The binder, a nanobody, covers a mostly helical face of its target, a DUF7674 family protein from Kitasatospora, where small and aromatic side chains lie among charged ones. Every structure and outcome here is a computed prediction, with no experiment behind it.

Target sequence: MATPDWCRQILAISDLLSVDETLPGTLLASSLGDSFASHAHELTTLQCEQVLAVIENMLATGSEQDRAAAATGFLEALLDAWDRGFELRTVWSSFGPISRSYCLEWNEFSGIASPEWMHVKA

Starting nanobody: EVQLVESGGGLVQAGGSLRLSCAASGSSFRSGVARWYRQAPGKQRELVASISDGDSTEYVDSVKGRFTISRDNAENTLYLQMNSLKPEDTAVYYCWDFRALDDLIPYWGQGTQVTVSS

Co-folded model of the target and the binder:
């Protein structure tokens, strides 16, 4: 299966990031999200912003499949990692508005109270 | 606008089977991502089964081999076939859908109760 171009853009931001290329689109994106969460503390603020800008662009302008992979794959992987100790707060300022909205909706559905820092003013 | 309505829940003895259905109103299911979640009393919602691009399926380990997620785009319906039911499967089951064509908003229903007696 071919790795989507937007995933290759993210991989190019740092050689610390990786993806499981054997997985189909949404699951491939989830593996990339897991890699980002595992290495975010080793990335610069600019690199984190670059990664999350690609995600935001896919949510805004991507195909149906790319939008679903970015949201349900990549972003949800970060939310799952957050439950296991990933410091989501440190990268939250790098999230775009569509990305933030998805995460807030996911918390509401899951019965998770969103902390005050997730309600940062635009 | 879009509403998801779950049905097919009920009381069943351990070892029994149920088939849950989820009908979408106002729009059709897509070939995107659709899921079943469940929430047992006092616990957080958990993913049970997911169907995504290319009809790839995933299941939580506790239901693998017993539950099957499927969808019928012609009937605009998502299904969960539940076999070999156990008391620990007792929960409210929620249909979940992410529509990536028009809106980037997930939708979910009110849920259907499944109770498995020993």
């Amino acid at each position: 299966m071919a790795t989507p171009d937007w995933c290759r853009q993210i991989l190019a931001i740092s050689d610390l990031l990786s993806v499981d290329e054997t997985l189909p689109g949404t699951l491939l994106a989830s593996s990339l999200g897991d890699s980002f969460a595992s290495h975010a503390h080793e990335l610069t603020t600019l690199q984190c912003e670059q990664v999350l800008a690609v995600i935001e662009n896919m949510l805004a302008t991507g195909s149906e499949q790319d939008r679903a992979a970015a949201a349900t794959g990549f972003l949800e992987a970060l939310l799952d990692a957050w439950d296991r100790g990933f410091e989501l707060r440190t990268v939250w300022s790098s999230f775009g508005p569509i990305s933030r909205s998805y995460c807030l909706e996911w918390n509401e559905f899951s019965g998770i109270a969103s902390p005050e820092w997730m309600h940062v003013k635009a | 606008e879009v509403q998801l309505v779950e049905s097919g829940g009920g009381l069943v003895q351990a070892g029994g089977s149920l088939r849950l259905s989820c009908a979408a109103s106002g729009s059709s299911f897509r070939s995107g991502v659709a899921r079943w979640y469940r929430q047992a009393p006092g616990k957080q919602r958990e993913l049970v089964a997911s169907i995504s691009d290319g009809d790839s399926t995933e299941y939580v380990d506790s239901v693998k081999g017993r539950f099957t997620i499927s969808r019928d785009n012609a009937e605009n319906t998502l299904y969960l076939q539940m076999n070999s039911l156990k008391p620990e499967d007792t929960a409210v089951y929620y249909c979940w859908d992410f529509r990536a064509l028009d809106d980037l908003i997930p939708y979910w229903g009110q849920g259907t109760q499944v109770t498995v007696s020993s």

Residues are numbered sequentially along each chain, not by an antibody scheme. All mutations are in the binder, and each trial is compared with the working design, the best so far, which is initially the starting nanobody.

## Trial 1: Asp103 and Leu104

Q: In the binder's CDR3 loop, Asp103 has no lasting target contact and Leu104 rests on target Leu59. What do Asp103Thr and Leu104Ile do together?

A: The pair is predicted to be strongly deleterious, and the binder cannot be placed reliably. Both new side chains branch next to the backbone, which might strain the loop.

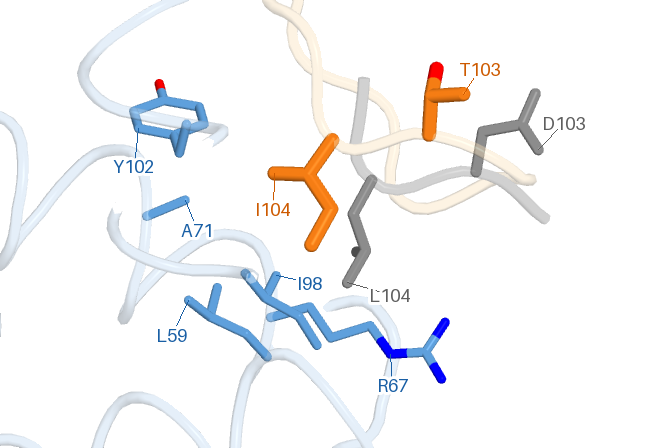
Leu104Ile and Asp103Thr near target Leu59, Arg67 and Tyr102, with old side chains gray, new ones orange and target residues blue. Only one of the repeated predictions is pictured each time, with dashes for its possible hydrogen bonds; only those that persist from model to model count as bonds in the text.

## Trial 2: Leu104

Q: What if Leu104Ile alone reshapes the side chain touching target Leu59?

A: Predicted binding is greatly reduced, and the placement is again uncertain. The two residues are equally large and hydrophobic, so shape presumably matters in this version of the loop.

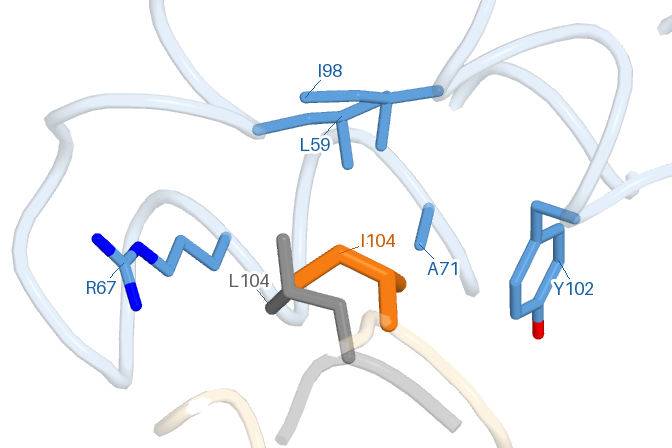
Leu104Ile with target Leu59, Ile98 and Tyr102.

## Trial 3: Arg35 and Phe98

Q: Arg35 in CDR1 forms a salt bridge with target Glu76, while Phe98 in CDR3 lies against target Ala68, Ala71, Thr72 and Tyr102. How do Arg35Glu and Phe98Lys fare?

A: They are predicted to destabilize the complex severely, leaving no dependable structure. One sets acid against acid and the other brings charge to a largely nonpolar patch, so either could be responsible.

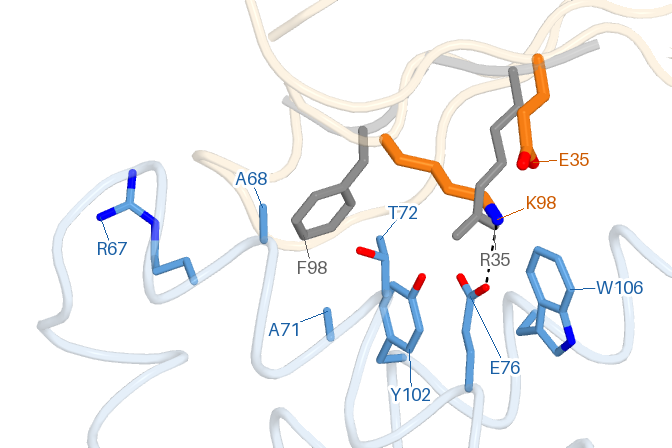
Phe98Lys and Arg35Glu with target Ala68, Thr72, Glu76 and Tyr102.

## Trial 4: Gly32 and Pro106

Q: Gly32 in CDR1 has no regular target partner, and Pro106 in CDR3 touches target Tyr102 and Glu105. What follows from Gly32Leu with Pro106Ile?

A: The combination is predicted to be neutral and is not kept. Leu32 meets target Glu64. Ile106 retains proline's partners, adds target Trp106 and forms a backbone hydrogen bond with target Glu105. Binder Asp53 loses its hydrogen bond to the target Gly25 backbone, perhaps offsetting these gains.

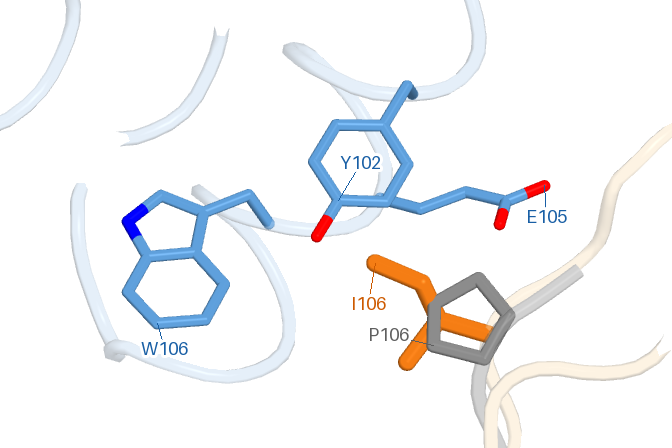
Pro106Ile with target Tyr102, Glu105 and Trp106.

## Trial 5: Asp103

Q: Binder Asp103 makes no consistent contact with the target. What does Asp103Thr do by itself?

A: The predicted effect is strongly negative, with no clear binding position. Contacts do not explain this, though the aspartate may support the shape of CDR3.

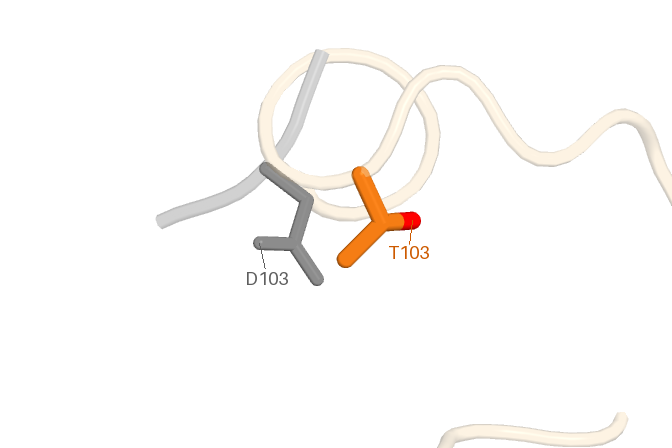
Asp103Thr, with no target residue near enough to draw.

## Trial 6: Leu104 and Pro106

Q: Binder Leu104 touches target Leu59, and binder Pro106 touches target Tyr102 and Glu105. What happens when Leu104Ile accompanies Pro106Ile?

A: Predicted binding is essentially unchanged, so the working design stays. Ile104 reaches target Leu59 and Tyr102, and Ile106 makes the same contacts as in trial 4. Binder Phe98 gains target Arg67, while binder Ala100 and Asp53 lose target Glu64 and Gly25, respectively. Given trial 2, replacing the rigid proline may let the loop accommodate Ile104.

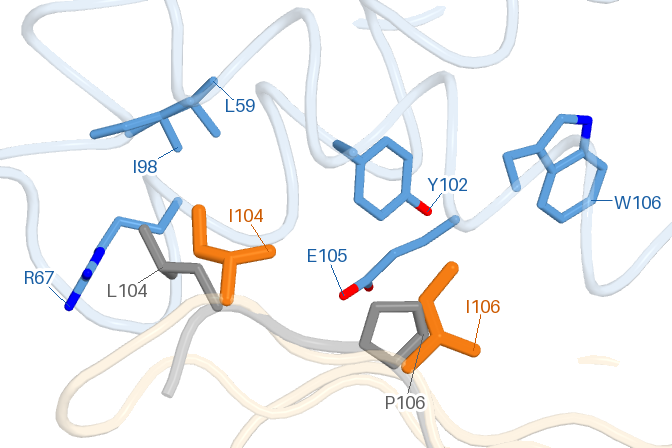
Leu104Ile and Pro106Ile with target Leu59, Tyr102, Glu105 and Trp106.

## Trial 7: Trp96 and Leu104

Q: In CDR3, Trp96 sits against target Thr72 and Phe109, and Leu104 against target Leu59. What comes of Trp96Tyr with Leu104Phe?

A: This variant is predicted to bind far more weakly, and its orientation is unresolved. Tyrosine may cover too little surface, or phenylalanine may crowd the loop; the trial cannot separate the two.

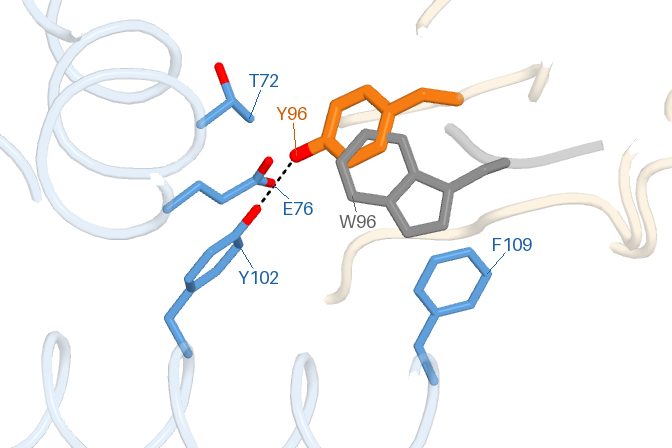
Trp96Tyr with target Thr72, Glu76 and Phe109.

## Trial 8: Arg30 and Arg35

Q: In CDR1, Arg30 has no persistent target contact, whereas Arg35 pairs with target Glu76. What is the effect of Arg30Asn and Arg35Tyr?

A: Predicted binding falls sharply, and no trustworthy complex emerges. Tyrosine cannot form the salt bridge, a plausible cause, but both mutations remove positive charge near an acidic surface.

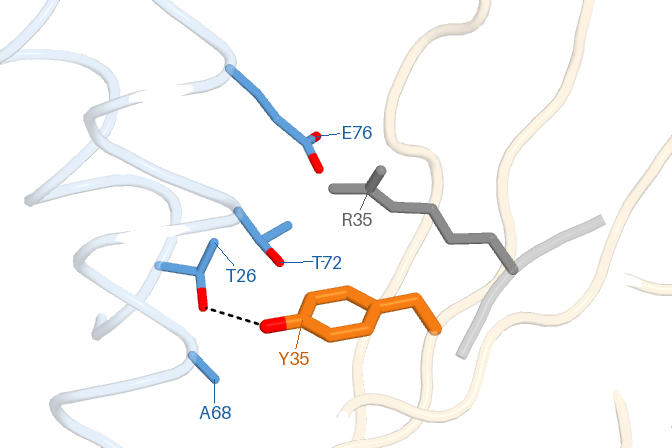
Arg35Tyr with target Thr72 and Glu76.

## Trial 9: Phe98

Q: The ring of binder Phe98 covers target Ala68, Ala71, Thr72 and Tyr102. How does Phe98Leu compare?

A: It is predicted to be highly deleterious, with the binder's position left in doubt. Leucine is still hydrophobic, but probably lacks the broad, flat face this patch suits.

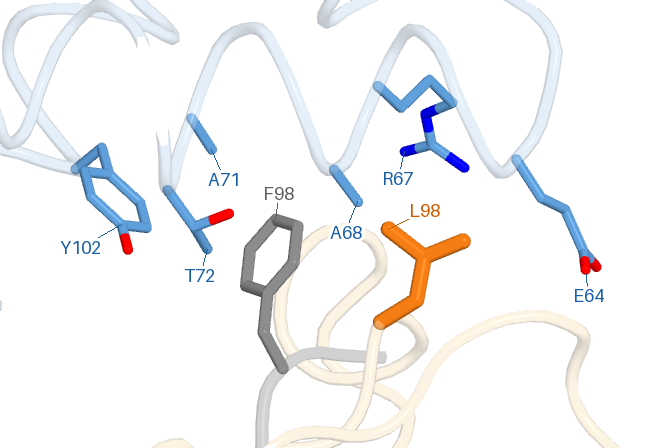
Phe98Leu with target Ala68, Ala71, Thr72 and Tyr102.

## Trial 10: Ser56

Q: Ser56 in CDR2 only grazes target Pro24. What does Ser56Asp change?

A: The mutation is predicted to destabilize the complex. Asp56 still brushes target Pro24, but binder Asp53 loses its hydrogen bonds to target Gly25 and Thr26. The added side chain may disturb the CDR2 turn, possibly by repelling Asp53.

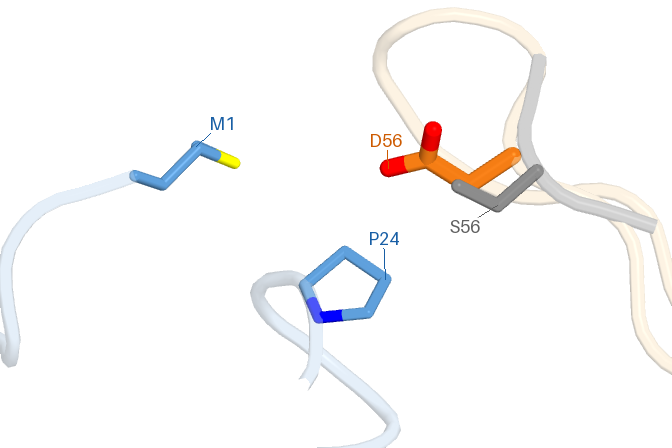
Ser56Asp with target Met1 and Pro24.

## Trial 11: Asp53

Q: Asp53 in CDR2 hydrogen-bonds to the backbone of target Gly25 and Thr26, and to the Thr26 side chain. How does Asp53His fare?

A: Much weaker binding is predicted, without a settled arrangement. A bulky ring probably cannot reproduce the carboxylate's hydrogen bonds.

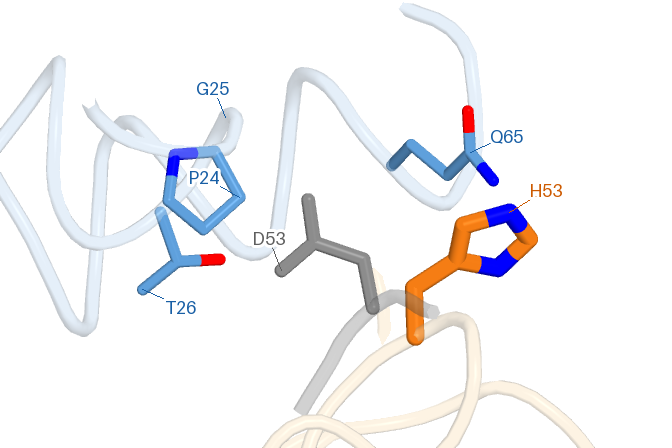
Asp53His, overlaid on the working design's pose, with target Gly25, Thr26 and Gln65.

## Trial 12: Asp53

Q: What about a smaller partner for target Gly25 and Thr26, through Asp53Ser?

A: The predicted effect is again strongly negative, and the placement unreliable. With larger and smaller polar replacements both faring poorly, the site seems to favor aspartate's particular reach and charge.

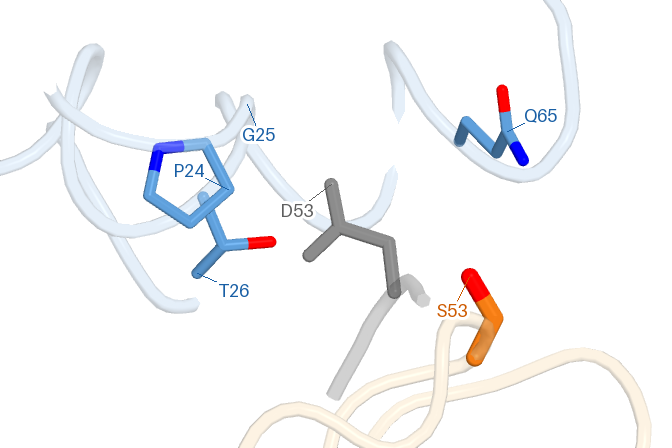
Asp53Ser, overlaid on the working design's pose, with target Gly25, Thr26 and Gln65.

## Trial 13: Arg30

Q: Binder Arg30 has no stable partner on the target. What results from Arg30Lys, which preserves its charge?

A: Predicted binding is greatly reduced, with no convincing fit. The contacts offer no explanation, although arginine's broad guanidinium group may matter beyond its charge.

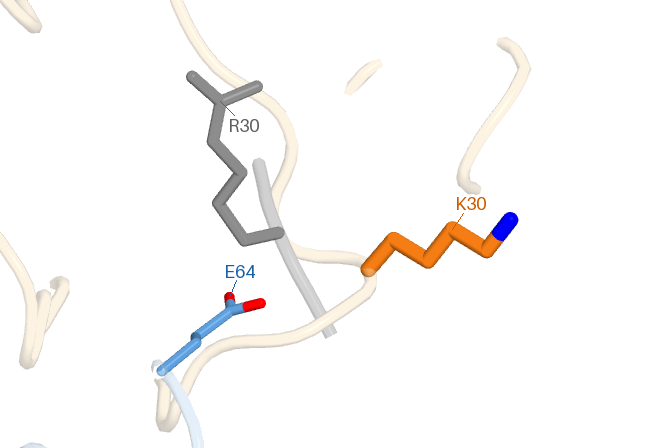
Arg30Lys, overlaid on the working design's pose, with target Glu64.

## Trial 14: Gly32 and Leu104

Q: Binder Gly32 lacks a regular contact, and binder Leu104 leans on target Leu59. What do Gly32Leu and Leu104Ile do together?

A: The pair is predicted to be beneficial and enters the working design. Leu32 lies against target Glu64 and Ala68, while Ile104 trades target Leu59 for Arg67, Ile98 and Tyr102. Binder Asp53 gives up its bond to target Gly25. Neither mutation helped in earlier trials, so the gain may depend on their gripping the same helix from both loops.

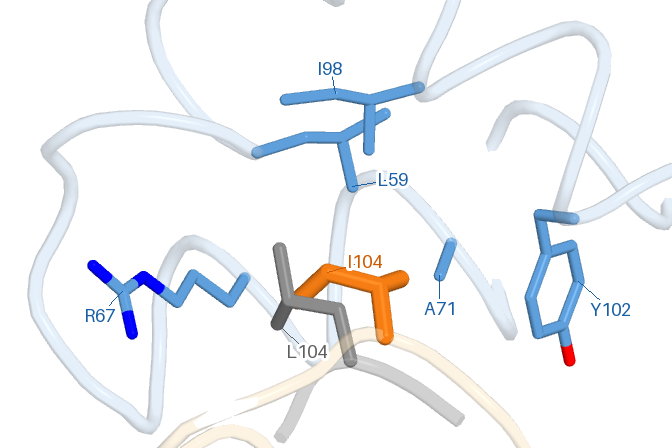
Leu104Ile with target Leu59, Arg67, Ile98 and Tyr102.

## Trial 15: Ser56 and Phe98

Q: Binder Ser56 now skims target Pro24 and Leu27, and binder Phe98 spans target Arg67, Ala68, Ala71, Thr72 and Tyr102. What follows from Ser56Leu with Phe98Met?

A: Together they are predicted to destabilize the complex markedly. Leu56 settles against target Pro24 and Leu27, but Met98 retains only target Thr72 and Tyr102. Losing the ring is a likely cause, though Leu56 may contribute.

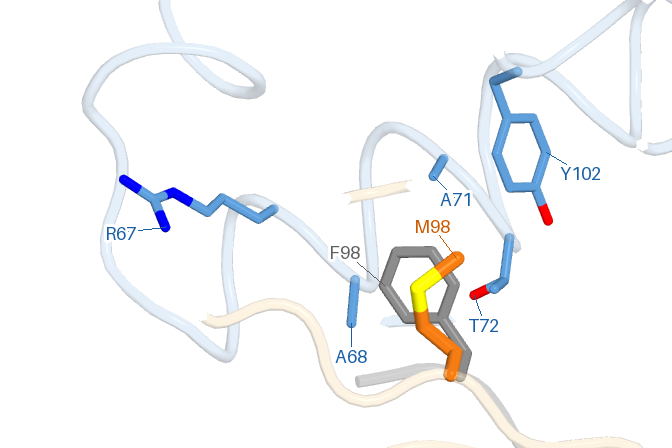
Phe98Met with target Arg67, Ala68, Ala71, Thr72 and Tyr102.

## Trial 16: Phe98

Q: With binder Phe98 now also touching target Arg67, how does Phe98Leu fare in the updated working design?

A: The variant is predicted to bind more weakly. Leu98 holds only target Ala68 and Thr72, while binder Asp53 and Ile104 lose packing against target Thr26 and Ile98, respectively. The ring apparently fills this patch and helps seat its neighbors.

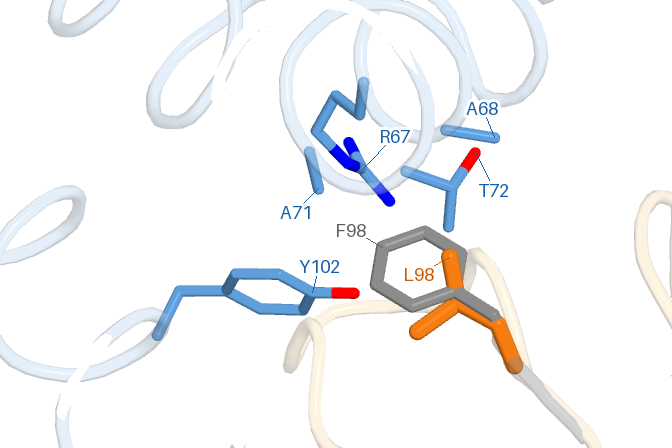
Phe98Leu with target Arg67, Ala68, Ala71, Thr72 and Tyr102.

## Trial 17: Arg35

Q: Binder Arg35 still pairs with target Glu76. What does Arg35Phe do?

A: It is predicted to be severely deleterious, and the binder has no well-defined position. Every replacement tried here removes the positive charge, which points to the salt bridge as an anchor.

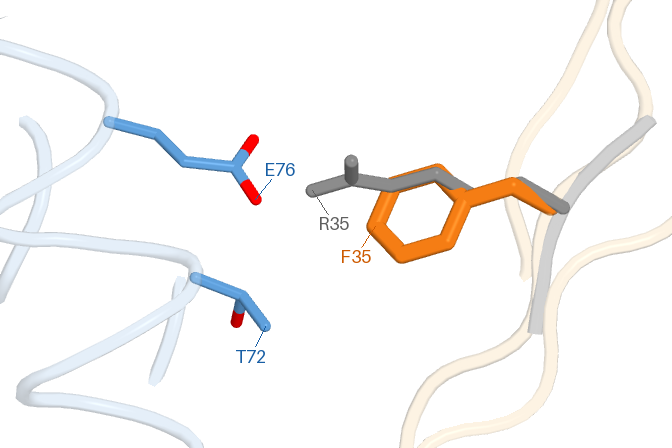
Arg35Phe, overlaid on the working design's pose, with target Thr72 and Glu76.

## Trial 18: Val33

Q: Val33 in CDR1 presses against target Thr72. What happens when Val33Thr swaps a methyl for a hydroxyl?

A: Predicted binding drops steeply. Thr33 makes only glancing contact with target Thr26 and Thr72. Since the shapes are similar, the likely cost is a polar group where nonpolar packing is favored.

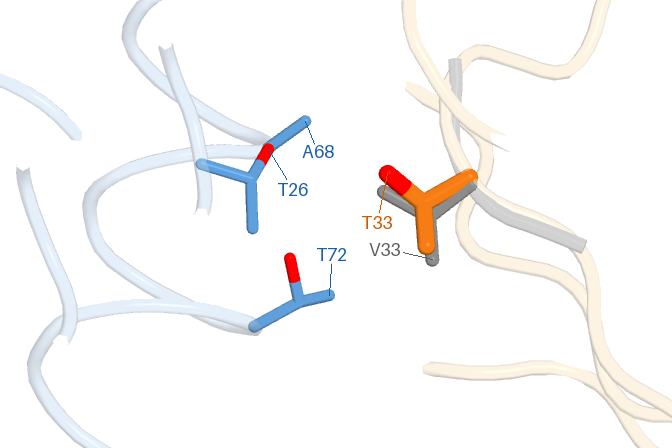
Val33Thr with target Thr26, Ala68 and Thr72.

## Trial 19: Ile105

Q: Ile105 in CDR3 rests against target Glu105. What is the effect of Ile105Lys?

A: Predicted binding is improved, and the mutation joins the working design. Lys105 keeps that contact, and binder framework residue Trp108 now reaches target Glu108. No salt bridge appears for the lysine, but its positive charge probably suits these acidic surroundings.

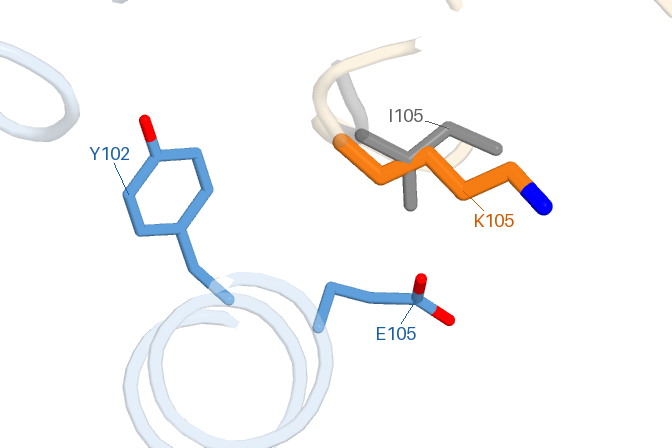
Ile105Lys with target Tyr102 and Glu105.

## What the target favors

The best design carries Gly32Leu, Leu104Ile and Ile105Lys. It is predicted to bind much more tightly than the starting nanobody, with a confidently modelled interface.

Final nanobody: EVQLVESGGGLVQAGGSLRLSCAASGSSFRSLVARWYRQAPGKQRELVASISDGDSTEYVDSVKGRFTISRDNAENTLYLQMNSLKPEDTAVYYCWDFRALDDIKPYWGQGTQVTVSS

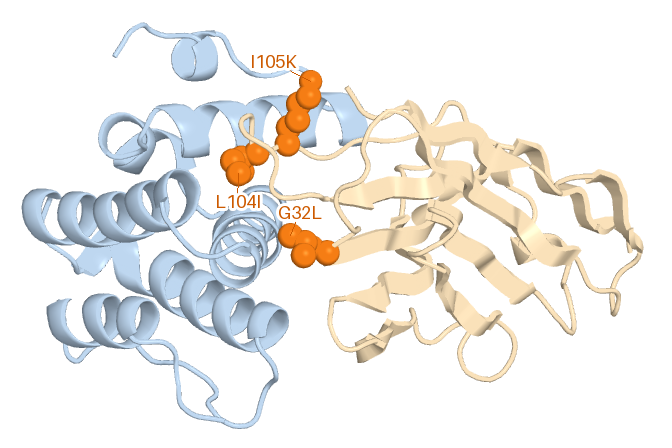
The final complex, with the target pale blue, the binder pale orange and side chains that differ from the start as orange spheres.

The predictions favor a nonpolar center, with binder Phe98 spread from target Arg67 and Ala68 to Tyr102, and binder Val33 against target Thr72. Binder Leu32 and Ile104 extend this packing when introduced together. Binder Trp96, Tyr37, Arg45 and Trp108 surround target Phe109, though none is tested alone.

Around that center, the predictions favor positive charge facing the target's glutamates: binder Arg35 at Glu76, Lys105 beside Glu105, and Arg30, which forms a salt bridge with Glu64 in the final design. Aspartate is preferred at binder position 53, where it ends up hydrogen-bonded to target Gln65, and at position 103, despite having no steady contact there in the starting design.

The changes to avoid in the binder, by these predictions, are losing the ring at 98, replacing either CDR1 arginine, adding polarity at 33, placing an acid at 56, and introducing Ile104 by itself.